Designing a nanobody against a ClpX-type ZB domain

A binder at this site has to cover nonpolar side chains and exposed backbone while accommodating the acidic groups that border them. The target is a ClpX-type ZB domain-containing protein from an unclassified Mesorhizobium, and the binder is a nanobody, numbered sequentially along its chain. Every structure and outcome described here is a model's prediction, untested by experiment.

Target sequence: MSQHDPSTCHVCRRHAIGVGLEPTRKGEPARYLCAQCLDILEHIAATKRFDTYELKALDGAVDAVGDYISSIDGKTELADYDEVEQRMLCKAAVQGFGDRLRHIIKTDVPF

Starting nanobody: QVQLQESGGGLVAAGGSLRLSCAASGNTDGIKLMGWYRQAPGKERELVASIFTDGRTNYADSVKGRFTISRDNAKNTVYLAMASLKPEDTAVYYCAAYKLRPDEYTGGYYIEKLYWGQGTQVTVSS

In silico complex, binder last:
């Protein structure tokens, strides 16, 4: 879904800093960025399609979730997670995905 | 057009200090965000620090507590005070300036233009 929220990074979903790229066509979402993603602005501006990179970025979520599970002694039974653990697991997935997507865009998109 | 002129680089021993300056000249209307990036040989350019005209700052984790960015709005000049320098801080340091245009729908800003300085070398010896 398109979002016109200057507080959420278009790429990694961390807190944006209120600065972004204009849409290139009418109806496209605003592309506000966090500070880390602003560092690779030119790569982001040159990215025509995110969907193939997003599929690859799932590996970042997988890795981060695995790291979190290890940090709580390998607890894999979701019914035993308390509210903090549930939120931390989701945070790991979201942040791992976003960090990997930023990395892939930086490395694979020329400008 | 905006021109950015860096100064203050040089050779310094590990543990030492340097202060970089970057002065913006030309049509600086709308320059609301300035910062410092660095690029070490064989590495990608990375953000070091940035500062808005309202004083909000951002730092790379690797420099927090050692580097301080500041700005003189009247002179359109930003400074990077670098302390406790390490050999891994060796790089060409680039000033960047962002000319922003308001996004009237959201209250945010769009980047109209990004300007880069030519860079200043910082070398930290062990």

On the target, a loop running from I17 to P23 lies near Y32 and a helix bearing A35, L38, D39, L41 and E42. The nanobody's CDR3 pairs with the loop backbone, while its framework meets the helix. Each step makes one or more swaps in the incumbent, the best design so far, and is judged against it.

The first swap is Y110->F, in CDR3, where the tyrosine rests against the target's E22 and P23. The prediction classes it as affinity-enhancing, and it is carried forward. Phenylalanine keeps both contacts and adds the target's L21 and A30, while binder L47 gains a backbone hydrogen bond to target Q36. Without its hydroxyl, the ring probably settles more easily against this nonpolar patch.

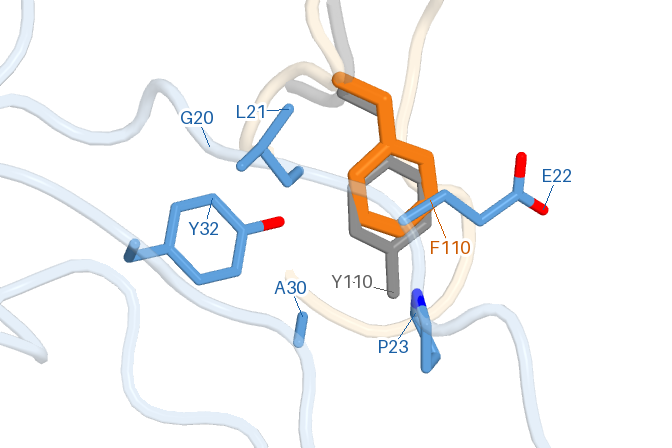
Y110->F beside target L21, E22, P23 and A30, with the old side chain gray, the new one orange and target residues blue. Throughout, dashed lines are the polar contacts of just the one model drawn; the discussion ignores those that don't recur across predictions.

Y98->L/L100->I alters two CDR3 residues that lie against the target's L38 and V19, respectively. Carrying both, the nanobody is predicted to be a far weaker binder than the incumbent. The model cannot place it reliably on the target. Both replacements are hydrophobic, which suggests that shape matters here, although the loss cannot be assigned to either alone.

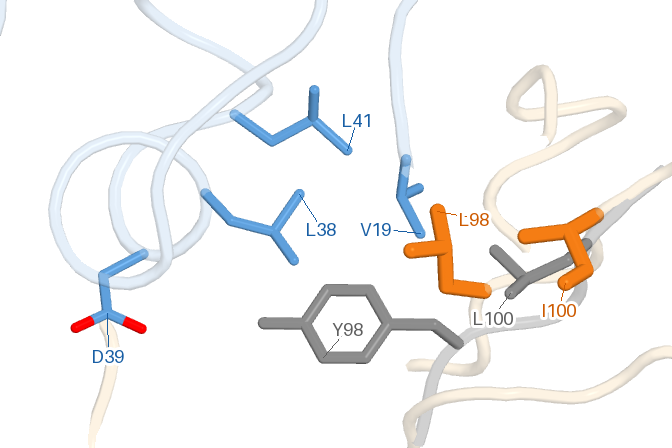
Y98->L/L100->I with target V19, L38, D39 and L41.

L33->K changes a CDR1 leucine that only grazes the target's I17, V19 and L38. The predicted result is much poorer binding. The pose shifts, leaving lysine in faint contact with target L38 and D39, and binder Y37 trades the target's A35 and D39 for E42 and F111. A charge is presumably costly to bury among the nonpolar residues around this position.

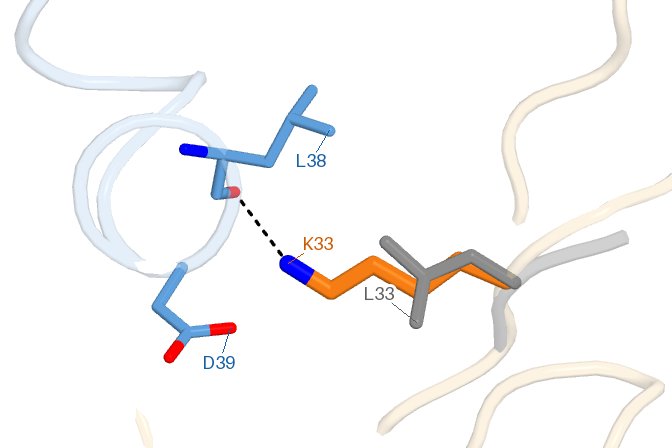
L33->K near target L38 and D39, with the old binder laid onto the new pose.

In CDR2, N58->Y replaces an asparagine that brushes the target's I17. Given this swap, the nanobody is expected to bind no differently. Tyrosine lies against target A35, and binder E44 and R45 form salt bridges with target K106 and E42. Other framework contacts disappear, so the gains and losses may cancel.

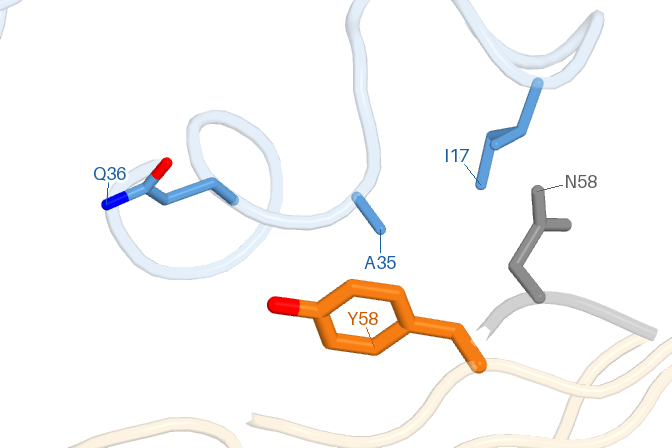
N58->Y with target I17, A35 and Q36.

T106->L removes a CDR3 threonine that touches the target's P6 and hydrogen-bonds to its Y32. In the model, this neither helps nor hurts binding. Leucine cannot make that bond and hardly reaches Y32, which implies that the threonine's contacts contribute little.

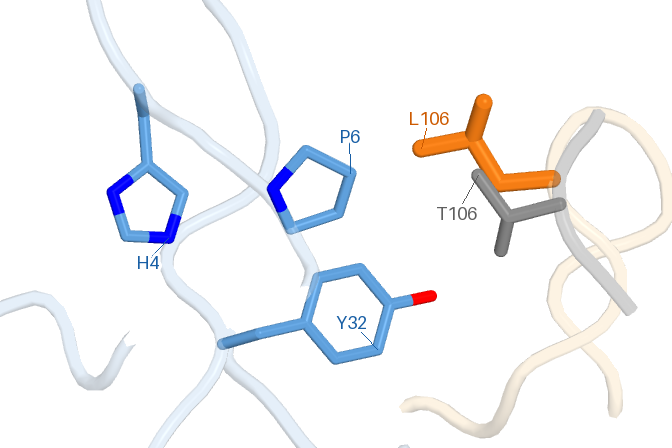
T106->L with target H4, P6 and Y32.

N58->M/F110->Y changes the asparagine near target I17 and returns a hydroxyl to the ring covering target L21, E22, P23 and A30. The pair appears to compromise predicted binding, and the incumbent stands. Methionine meets target L38, but tyrosine loses L21, and the bond from binder L47 to target Q36 goes. Undoing the first step could explain the decline, leaving methionine's own effect unknown.

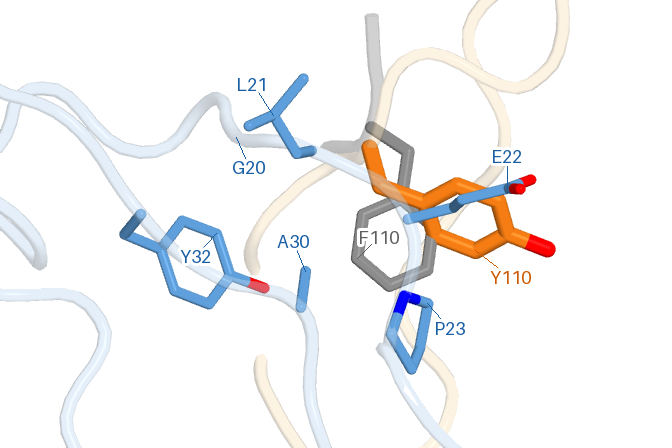
F110->Y with target L21, E22, P23 and A30.

Y109->F concerns a CDR3 residue whose backbone hydrogen-bonds to that of the target's G18 and G20. The swap is computed to be affinity-neutral. Phenylalanine preserves the pairing, and binder R45 gains a bond to the backbone of target D39. Because the pairing uses main-chain atoms, the hydroxyl seems dispensable.

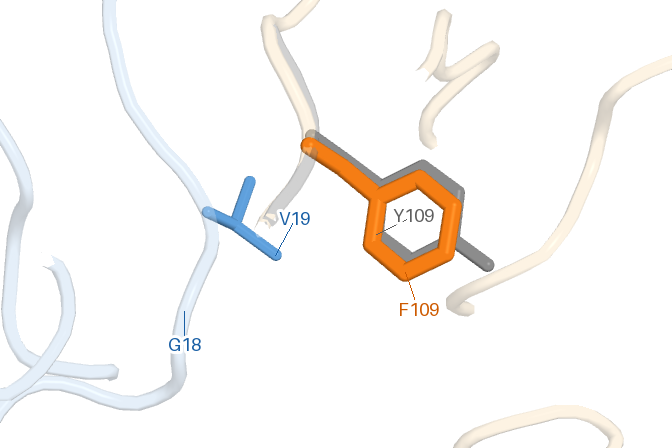
Y109->F with target G18 and V19.

R56->T shortens a CDR2 arginine that hydrogen-bonds to the backbone of target I17. With threonine, the nanobody is expected to bind about as well as the incumbent. The new residue makes no lasting contact, so the arginine's bond is probably worth little, as is common when water competes for the same groups.

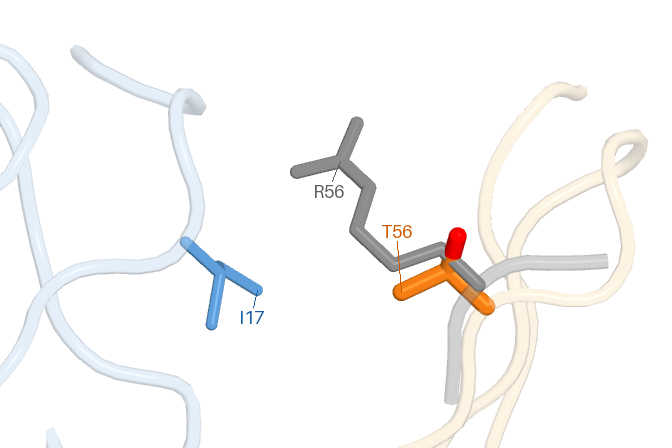
R56->T with target I17.

Y98->W enlarges the CDR3 ring that rests on target L38. The model finds binding essentially unaffected. Tryptophan keeps that contact, while binder R45 bonds to the backbone of target D39 and binder N58 meets target A35. There is apparently room for a larger aromatic group, but no reward for it.

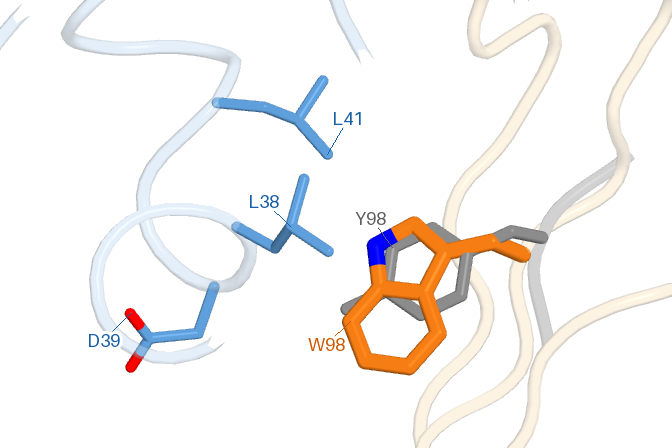
Y98->W with target L38, D39 and L41.

L33->F revisits the leucine at the fringe of the target's I17, V19 and L38. A nanobody with this swap is predicted to bind much as before. The ring presses against all three and binder E44 forms a salt bridge with target K106, but binder Y37, E44 and L47 lose hydrogen bonds. Fuller packing here may come at the framework's expense.

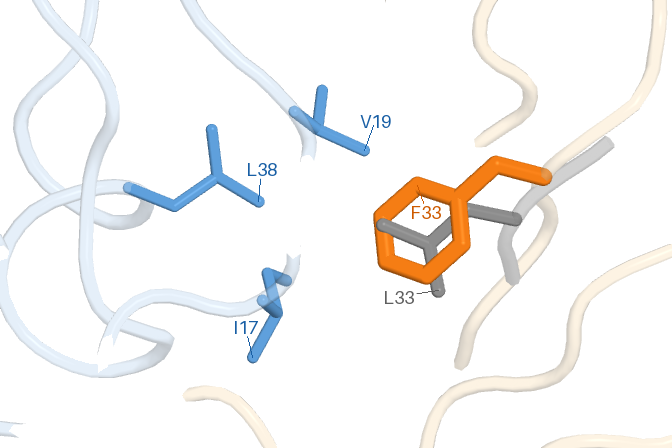
L33->F with target I17, V19 and L38.

L33->T/Y109->T puts threonine both beside that nonpolar cluster and at the residue paired with target G18 and G20. Together the swaps hurt modelled binding badly, and no dependable pose emerges. A small polar residue may suit position 33 poorly, or losing the ring at 109 may unsettle CDR3; this step cannot separate the two.

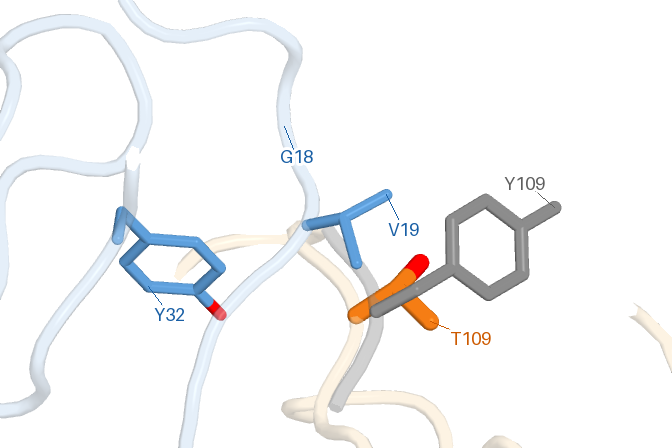
Y109->T with target G18, V19 and Y32.

F110->I exchanges the ring over target L21, E22, P23 and A30 for a branched aliphatic group. The swap appears neutral for predicted binding and is not kept. Isoleucine retains only E22 and A30, and binder L47 loses its bond to target Q36. Nonpolar bulk thus seems sufficient, even without an aromatic ring.

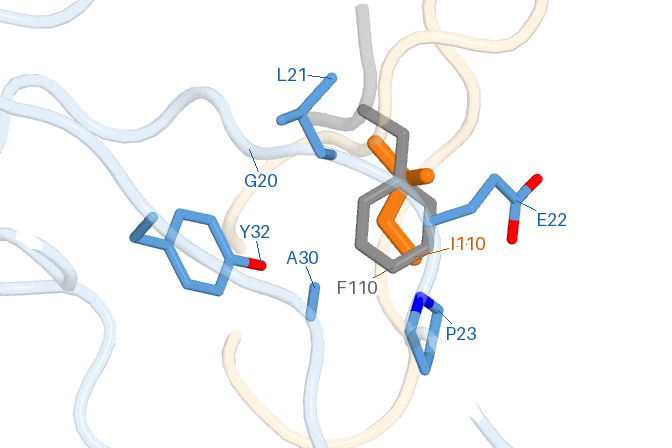
F110->I with target L21, E22, P23 and A30.

F110->N offers the same patch a small amide in place of the ring. The prediction marks this as affinity-reducing. Asparagine touches only target E22, and the L47 bond is again lost. Since isoleucine sheds that bond harmlessly, polarity is the likelier cause: both wholly nonpolar residues suit this position, whereas tyrosine and asparagine fall short of phenylalanine.

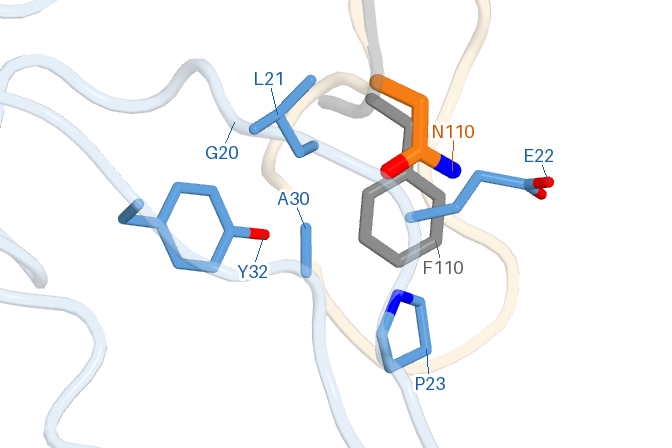
F110->N with target L21, E22, P23 and A30.

L33->V trims the leucine that skims target I17, V19 and L38. The resulting nanobody is computed to be a weaker binder than the incumbent. Valine has no persistent target contact, and binder Y37 loses target A35 and D39, although binder R45 gains a salt bridge with target E42. Taken with lysine and phenylalanine, this suggests that position 33 needs both nonpolar character and reach.

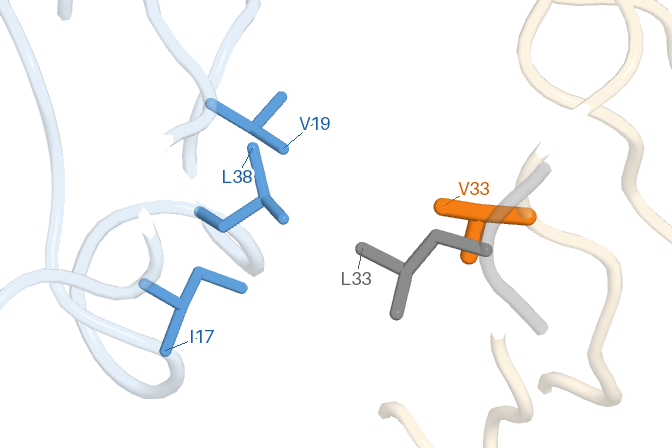
L33->V with target I17, V19 and L38.

G108->N adds a side chain to a CDR3 glycine that scarcely meets the target's G18 and Y32. The computed outcome is improved binding, and this design becomes the incumbent. Asparagine fits against both residues, plausibly filling space that glycine leaves empty. The gain comes even though binder T106 loses its bond to target Y32 and binder L114 its packing with target L41.

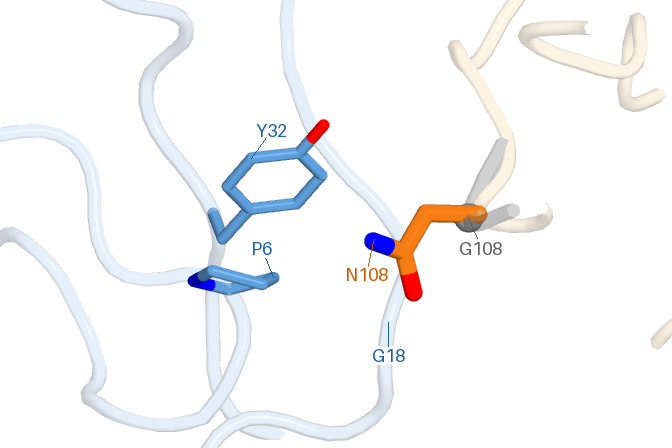
G108->N with target P6, G18 and Y32.

K32->G/L114->S changes a binder CDR1 lysine with no stable target contact and a CDR3 leucine lightly touching target L38 and L41. With both swaps the nanobody is predicted to bind better, and both are carried forward. Serine hydrogen-bonds to target E42, while glycine stays clear of the target. A hydroxyl suits that acidic neighbour, but glycine could also act through the shape of CDR1, so neither earns sole credit.

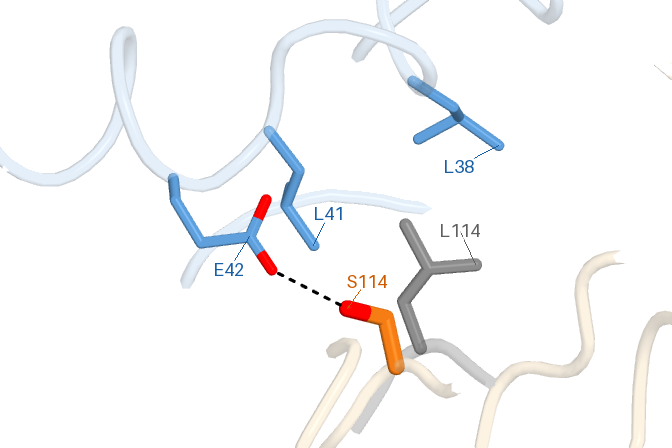
L114->S with target L38, L41 and E42.

Y98->F/L100->P returns to the CDR3 residues covering target L38 and V19. This combination greatly harms predicted binding and yields no trustworthy pose. Proline restricts the backbone and removes an amide hydrogen, making it a reasonable suspect, but neither swap is examined alone.

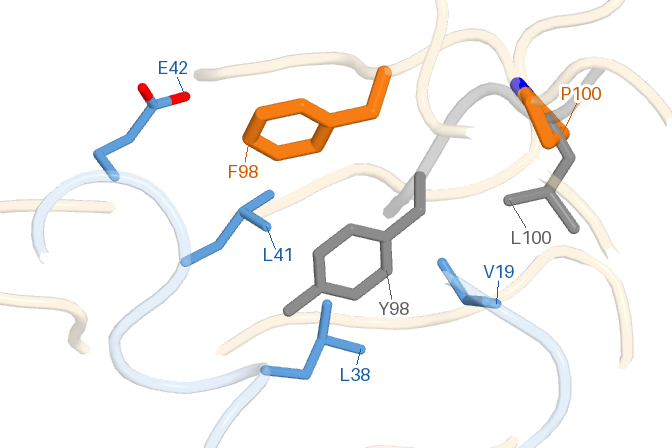
Y98->F/L100->P with target V19, L38, L41 and E42.

R56->N again replaces the arginine bonded to the backbone of target I17. According to the model, the swap makes no clear difference to binding. Like threonine, asparagine holds no consistent contact, reinforcing the inference that this bond is optional.

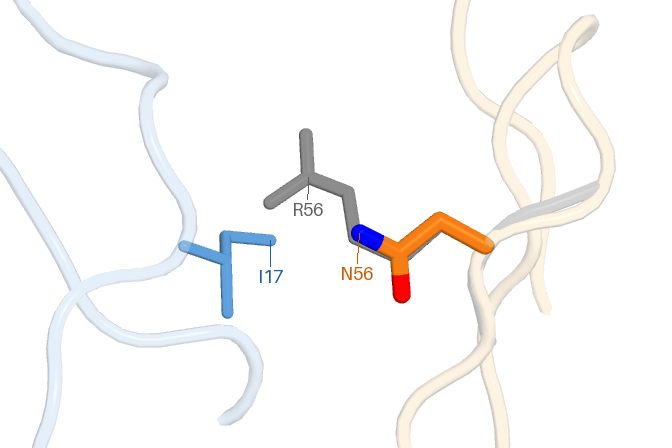
R56->N with target I17.

S50->V/R101->H alters a CDR2 serine just touching target A35 and a CDR3 arginine in a salt bridge with target E22. The pair is predicted to be affinity-neutral, so the incumbent stays. Valine sits against A35, and histidine hydrogen-bonds to E22. Either both changes matter little, or better packing offsets the lost salt bridge.

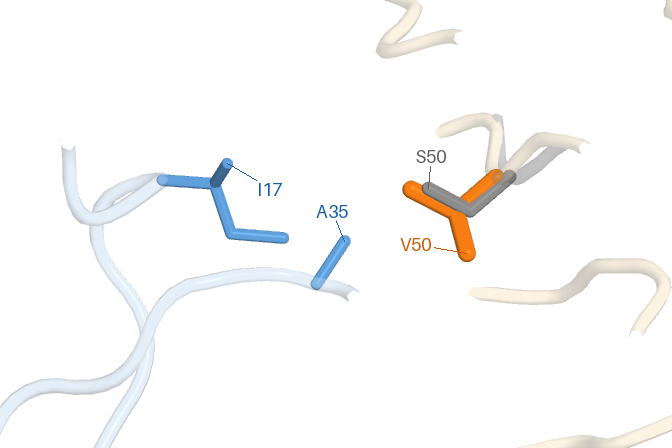
S50->V with target I17 and A35.

The best design overall carries K32->G/G108->N/Y110->F/L114->S. It is predicted to bind far better than the starting nanobody, and its interface is modelled with confidence.

Final nanobody: QVQLQESGGGLVAAGGSLRLSCAASGNTDGIGLMGWYRQAPGKERELVASIFTDGRTNYADSVKGRFTISRDNAKNTVYLAMASLKPEDTAVYYCAAYKLRPDEYTGNYFIEKSYWGQGTQVTVSS

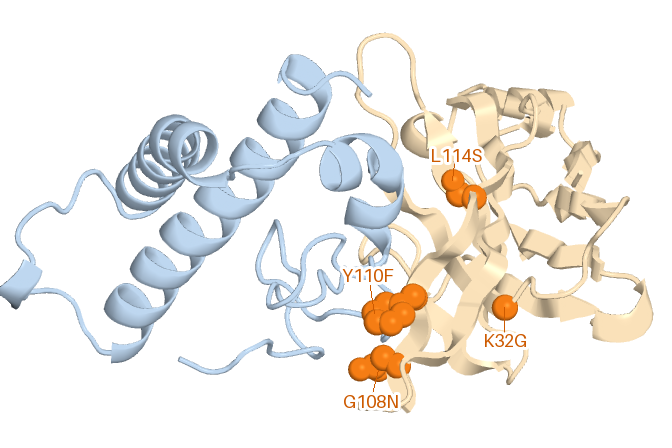
The final complex, with the target pale blue, the binder pale orange and side chains that differ from the start shown as orange spheres.

The predictions favor an interface built on backbone pairing between binder Y109 and I111 and target G18 and G20, surrounded by nonpolar contacts. Binder F52, L100 and I111 cover target V19, an aromatic residue at 98 covers L38, and framework Y37, R45 and L47 meet the helix around A35 and D39. Binder position 110 prefers a hydrophobic side chain such as phenylalanine or isoleucine, and position 33 a sizeable nonpolar one such as leucine or phenylalanine. Asparagine is favored over glycine at 108, as is serine at 114, facing target E42, when accompanied by glycine at binder position 32.

Binder positions 56, 58 and 106 appear tolerant, and gaining or losing a contact there changes little. The predictions disfavor a positive charge or a short side chain at 33, polar groups at 110, and joint changes at 98 and 100, where both combinations tried leave the nanobody without a reliable pose.